# Redesigning a minibinder against ribosome hibernation promoting factor

The target was ribosome hibernation promoting factor from Pseudomonadaceae.

Target sequence: MQVLVNSGKHVASSMAFKEDISSRVRSKLQRYEDHLTRIEVHLSDENALKSGPQDKRCKVEARMKGRDPMTVSHDAEEMHQAIDGAMNKLTNALDRNLGKDAKNWTH

Starting binder: SREDKREVRRILREIAREIAEEYGLEAGSPLSEQELYELLRFMLRDMVEEKGEPLPPSEFARKHAGELRRAAREAVERALRRARERRRRRQ

Folding the sequences together gives this model.
């Protein structure tokens, strides 16, 4: 599973930060890894002002093996909240999509 | 509660500032103070989930501030080490 993290409008992010976020995303999605080929995370600040409420956005596109890709997004006041919200939406969507076919197993 | 969230923010911002000062982080550094704060938010969330203590997040952060500081230092040291390695390979 390939994980890419990109910063967009008005978000300065270092390579170290992107690497940490990529690692966290990979860890969060570990149980779905056999179903995923690529995860793209896009971080942005939708309001360039310093204190706009819910102005941070995390958008995640997940490409799945043999299925249409999924896209989720979450806006929040701080970037970590935007990332957490988007990832929770993604795991919920993955559970719903894959739960119909793979009822679990492993044990 | 809003007071608890504000206190969490204050605690983690202070840790990020202390560690950024300790390592001399500036604009253009391999990891910024703001980015370190964001990572600390994730670290706190992870620790809360792992330990499962029935404490408000601010009390949890205060109790485990030493561990949060150690994790922040490790993140900064890792970023600085990787940046030095990248410069060495280019030269």
């Amino acid at each position: 599973m390939q994980v890419l993290v990109n910063s967009g409008k008005h978000v300065a992010s270092s390579m170290a930060f992107k690497e940490d976020i990529s690692s966290r995303v990979r860890s969060k999605l570990q149980r779905y890894e056999d179903h995923l080929t690529r995860i793209e995370v896009h971080l942005s600040d939708e309001n360039a002002l310093k204190s706009g409420p819910q102005d941070k956005r995390c958008k995640v596109e997940a490409r799945m093996k043999g299925r249409d890709p999924m896209t989720v997004s979450h806006d929040a006041e701080e970037m970590h909240q935007a990332i957490d919200g988007a990832m929770n939406k993604l795991t919920n969507a993955l559970d719903r999509n894959l739960g119909k076919d793979a009822k679990n197993w492993t044990h | 509660s809003r007071e608890d969230k504000r206190e969490v923010r204050r605690i983690l911002r202070e840790i990020a500032r202390e560690i950024a000062e300790e390592y001399g982080l500036e604009a253009g550094s391999p990891l910024s103070e703001q980015e370190l704060y964001e990572l600390l938010r994730f670290m706190l969330r992870d620790m809360v989930e792992e330990k499962g203590e029935p404490l408000p997040p601010s009390e949890f952060a205060r109790k485990h501030a030493g561990e949060l500081r150690r994790a922040a230092r490790e993140a900064v040291e890792r970023a600085l080490r990787r940046a030095r390695e990248r410069r060495r390979r280019r030269q």

All structures and binding outcomes here were predicted by computer, not measured.

## E35->L/M43->Y

In the binder's second helix, E35 hydrogen-bonded to target S14, including its backbone, and lay against F17, while M43 grazed target R24. Computed binding went down sharply. The mutant could not be placed reliably on the target. Leucine's side chain cannot form hydrogen bonds, a plausible cause, though the tyrosine may have contributed.

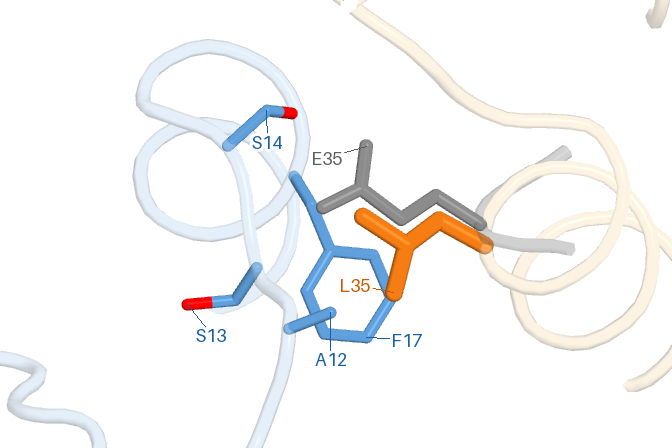
E35->L beside target A12, S13, S14 and F17, with the old side chain gray, the new one orange and target residues blue. The close-ups each come from a single predicted structure, whose polar contacts are dashed; only those that persist from model to model count as bonds in the text.

## E35->Y/E38->M/L39->H

These three binder residues all touched target F17. E38 also met target M79 and the H80 backbone, near the like-charged E78, and L39 reached D20. The mutant was predicted to bind far more weakly. Its position was too uncertain to interpret, but reshaping so much around one aromatic ring may have spoiled the fit.

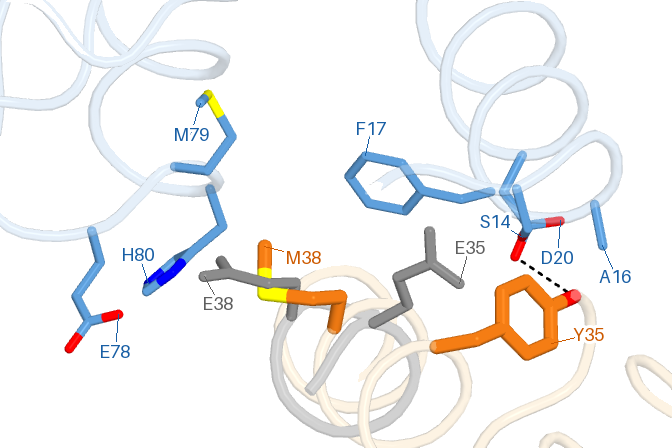
E38->M and E35->Y with target S14, A16, F17, D20, E78, M79 and H80.

## E38->I/M43->K/R82->M

Binder E38 held a negative charge beside target F17, M79 and E78, and M43 skimmed target R24. In the binder's third helix, R82 formed a salt bridge with target E19. Computed binding went up greatly, and this mutant became the parent.

Binder I38 kept the F17 and M79 contacts without the charge repulsion, and K43 still only skimmed R24. M82 traded the salt bridge for packing against target M15, A16 and E19. Binder E35 also gained contacts with target A12 and S13. A better match to nonpolar surface probably helped, although no single replacement could be credited.

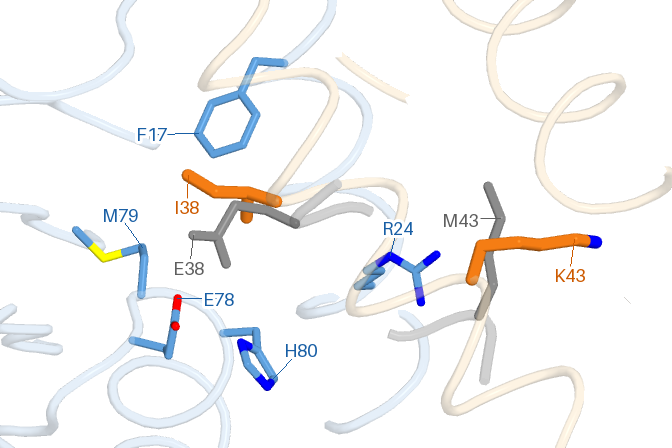
E38->I and M43->K with target F17, R24, E78, M79 and H80.

## Y37->I/I38->Y/R45->S

Binder Y37 hydrogen-bonded to target E78, I38 covered F17 and M79, and R45 paired with D84. Against the new parent, computed binding fell a long way. Binder I37 had no lasting contact, Y38 met target A12 and F17 but left M79, and S45 merely brushed H80. Losing polar links to two target acids offered a likely explanation, along with the altered packing.

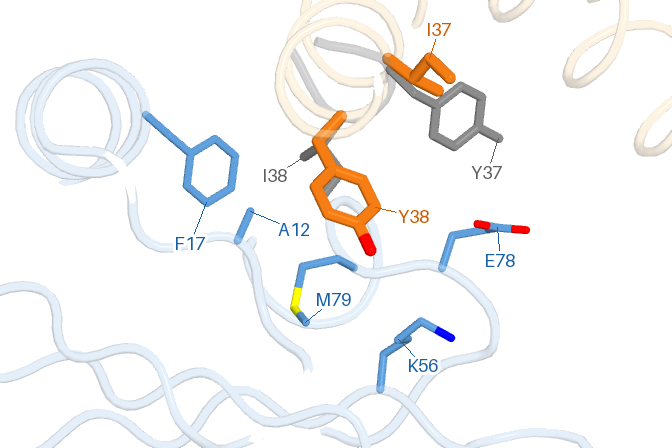
I38->Y and Y37->I with target A12, F17, K56, E78 and M79.

## R9->H/L39->F/D46->S

R9, in the binder's first helix, formed salt bridges with target E77 and E78. Binder L39 rested on target F17 and D20, and D46 paired with R24. Much weaker binding was predicted. All three new side chains made only glancing contact. The lost salt bridges probably mattered, and phenylalanine, though larger than leucine, no longer covered F17.

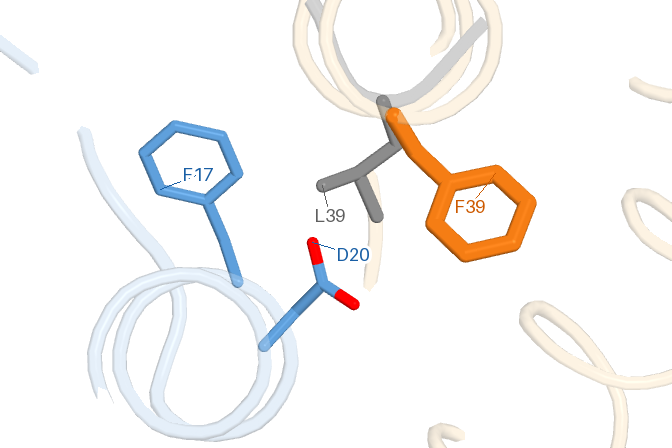
L39->F with target F17 and D20.

## E35->F/D46->W/M82->V

Binder E35 hydrogen-bonded to target S13 and S14, D46 paired with R24, and M82 lay across M15, A16 and E19. Computed binding dropped steeply, and no dependable bound arrangement emerged. Putting aromatic rings in place of both acids presumably removed polar anchors at opposite ends of the helical contact.

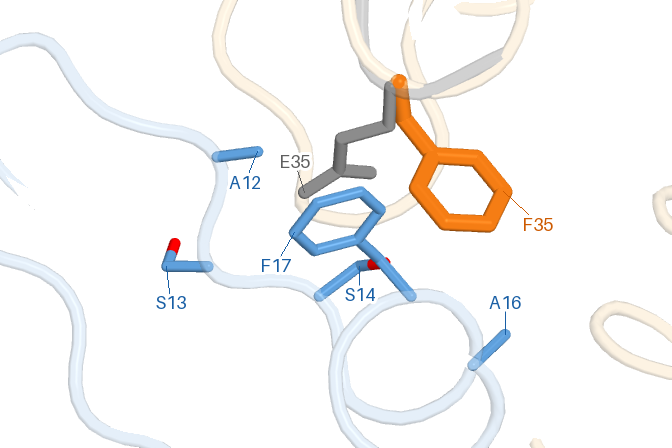
E35->F, laid onto the parent's pose, with target A12, S13, S14, A16 and F17.

## Q34->E/R45->K

Binder Q34 had no steady target contact, while R45 paired with target D84 but sat near the positive R24. The mutant was predicted to bind more tightly and became the parent. Binder E34 stayed clear of the target. K45 kept the D84 salt bridge, with target K28 now its like-charged neighbor. These contacts did not explain the gain.

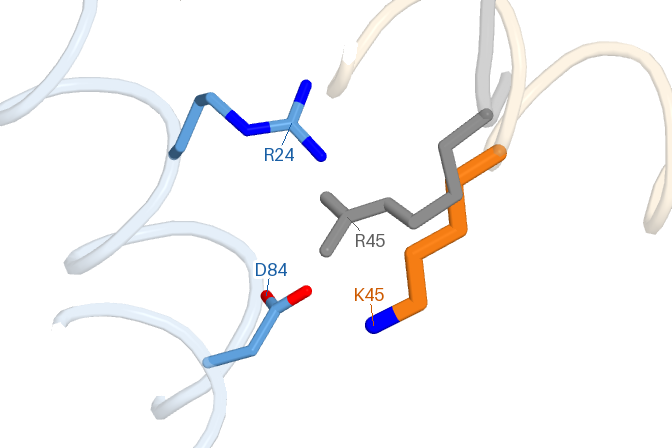
R45->K with target R24 and D84.

## E35->D/R86->H

Binder E35 lay along target S13, S14 and F17, bonding to both the side chain and backbone of S14, and R86 touched target M15. Computed binding went down by a large margin. Binder H86 still met M15, and D35 kept one S14 hydrogen bond but lost the backbone bond and the S13 contact. Aspartate is one carbon shorter than glutamate, so reach seemed to matter as well as charge.

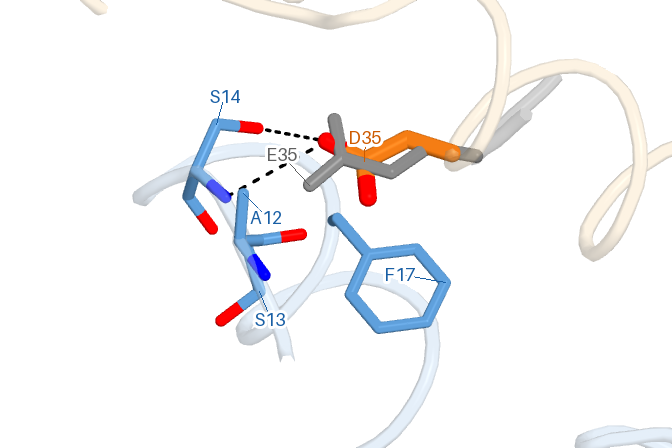
E35->D with target A12, S13, S14 and F17.

## R41->N/M82->F

Binder R41 lay against target H80 and hydrogen-bonded to it, while M82 covered M15 and A16. Computed binding was about unchanged, and the parent was kept. Binder N41 preserved both interactions with H80, and F82 retained M15. Both positions appeared to have some latitude, unless opposing effects cancelled.

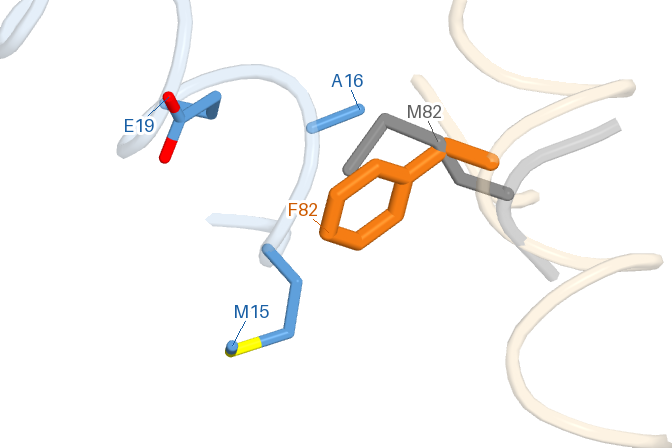
M82->F with target M15, A16 and E19.

## L31->N/E35->A/F42->K

The binder's loop residue L31 touched target F17, and E35 held S14. Binder F42 nestled among target I21, R24, H80 and I83. This mutant was predicted to bind much more weakly, with no trustworthy placement. Alanine could not supply the side-chain hydrogen bonds, and lysine probably suited a largely nonpolar site bordered by arginine poorly.

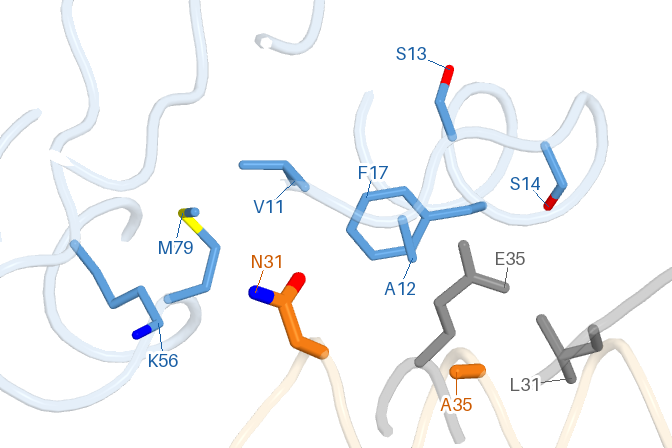
E35->A and L31->N with target V11, A12, S13, S14, F17, K56 and M79.

## L31->N/E35->H/M82->I

Binder L31 and E35 both touched target F17, E35 also bonded to S14, and M82 covered M15 and A16. Computed binding went down. Binder I82 kept those contacts, but N31 left F17, and H35 hydrogen-bonded to target D20 instead of S14. Binder P30 also lost its backbone bond to S14, and L39 its F17 contact. The new bond apparently did not repay the loosened grip on this region.

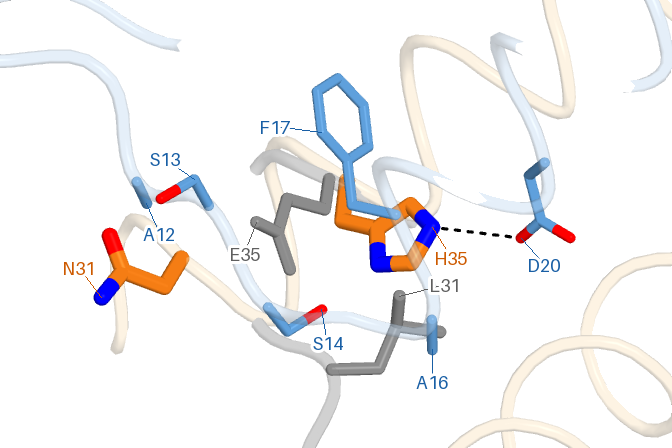
E35->H and L31->N with target A12, S13, S14, A16, F17 and D20.

## R9->N/F42->W

Binder R9 paired with target E78, and F42 occupied the site between I21, R24, H80 and I83. The predictions showed far weaker binding. Binder W42 kept those neighbors and added a hydrogen bond to target D84, whereas N9 lost steady contact. The missing salt bridge was the visible cost, but crowding by tryptophan could not be excluded.

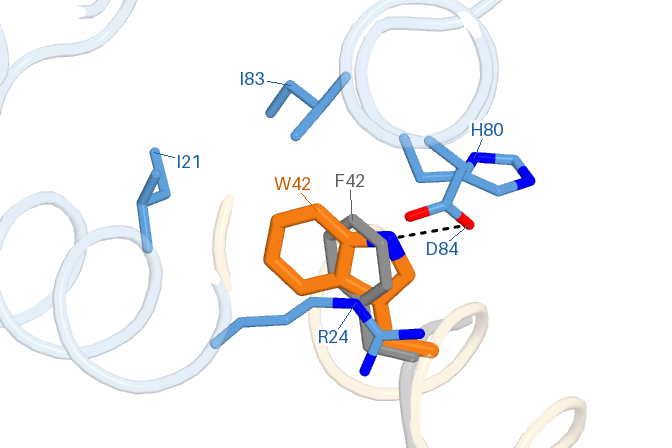
F42->W with target I21, R24, H80, I83 and D84.

## R9->Y/R86->Y

Binder R9 supplied the salt bridge to target E78, and R86 leaned on M15. Computed binding declined heavily. Binder Y86 retained M15, but Y9 only grazed target E78 and Q81, and binder Y37 lost its hold on E78 too. Like the histidine and asparagine mutants, this suggested that position 9 needed a long, positive side chain.

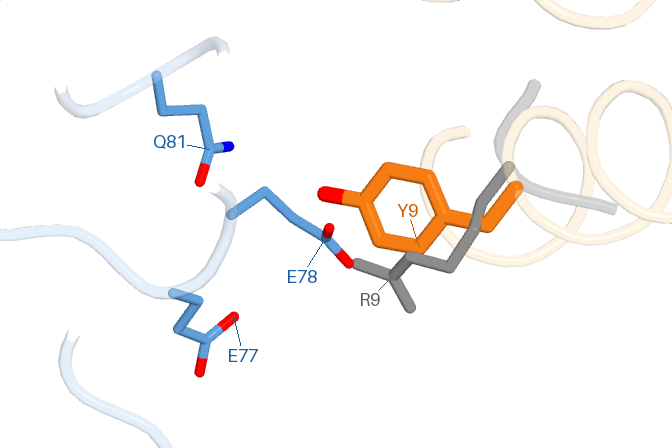
R9->Y with target E77, E78 and Q81.

## I38->E/M82->R

These replacements restored two starting residues. Binder I38 had touched target F17, M79 and H80, and M82 had touched M15 and A16. The mutant was predicted to bind more weakly. Binder E38 regained its bond to the H80 backbone, and R82 formed salt bridges with target E19 and D20 but left M15 and A16. Nonpolar packing thus seemed worth more than these polar links, at one or both positions.

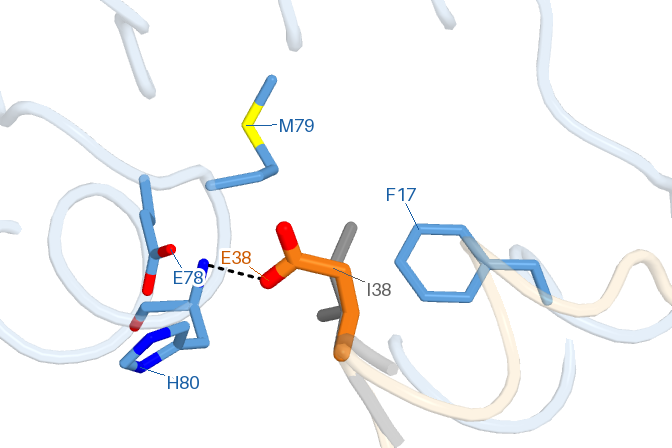
I38->E with target F17, E78, M79 and H80.

## R41->Y/F42->N/M82->L

Binder R41 and F42 both met target H80, F42 also reached I21, R24 and I83, and M82 covered M15 and A16. A large fall in computed binding followed, and the complex could not be modelled with confidence. Since positions 41 and 82 had tolerated other replacements, suspicion fell mainly on exchanging the F42 ring for a small polar side chain.

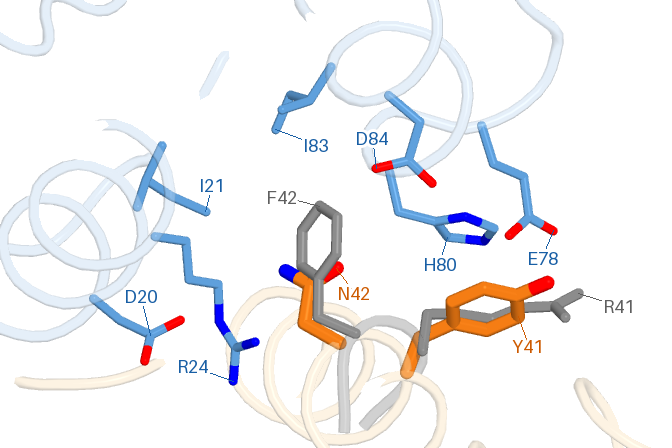
F42->N and R41->Y with target D20, I21, R24, E78, H80, I83 and D84.

## A71->M/A75->L

Neither alanine, both in the binder's third helix, had steady contact with the target. Computed binding went up, and the mutant was carried forward. Binder M71 remained out of contact, and L75 just brushed target D20. The larger side chains may have steadied the binder's fold, but their target contacts hardly accounted for the gain.

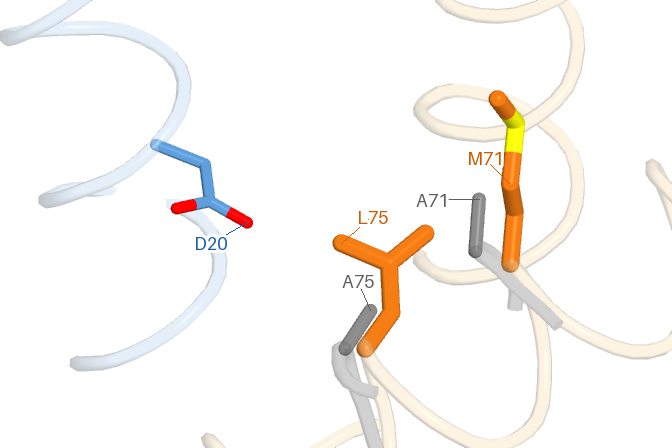
A75->L and A71->M with target D20.

## The resulting binder

This last mutant was the best overall, with a confidently modelled interface and far tighter predicted binding than the start. It carried Q34->E/E38->I/M43->K/R45->K/A71->M/A75->L/R82->M.

Final binder: SREDKREVRRILREIAREIAEEYGLEAGSPLSEEELYILLRFKLKDMVEEKGEPLPPSEFARKHAGELRRMARELVERALRMARERRRRRQ

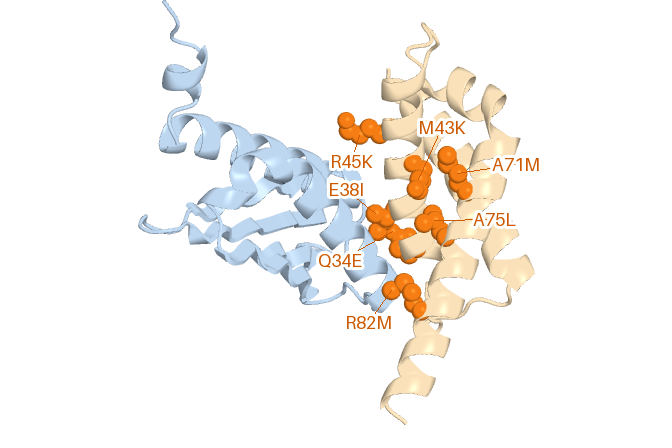
The final complex, with the target pale blue, the binder pale orange and side chains that differ from the start as orange spheres.

## What the target wants

Every mutant combined replacements, so preferences at single positions remained inferences. The predictions favored a nonpolar center: binder L31, I38 and L39 around target F17, with I38 also reaching M79, and F42 among target I21, R24, H80 and I83. At binder position 82, they favored a nonpolar side chain facing target M15 and A16.

Around that center, they favored well-placed polar partners: binder E35 for target S14, R9 for E77 and E78, Y37 for E78, D46 for R24, and lysine at 45 beside D84. Position 41 accepted arginine or asparagine against target H80.

The changes to avoid, by these predictions, were replacing binder E35 (even with aspartate), removing the R9 charge, making position 42 polar, and restoring charges at 38 and 82 together.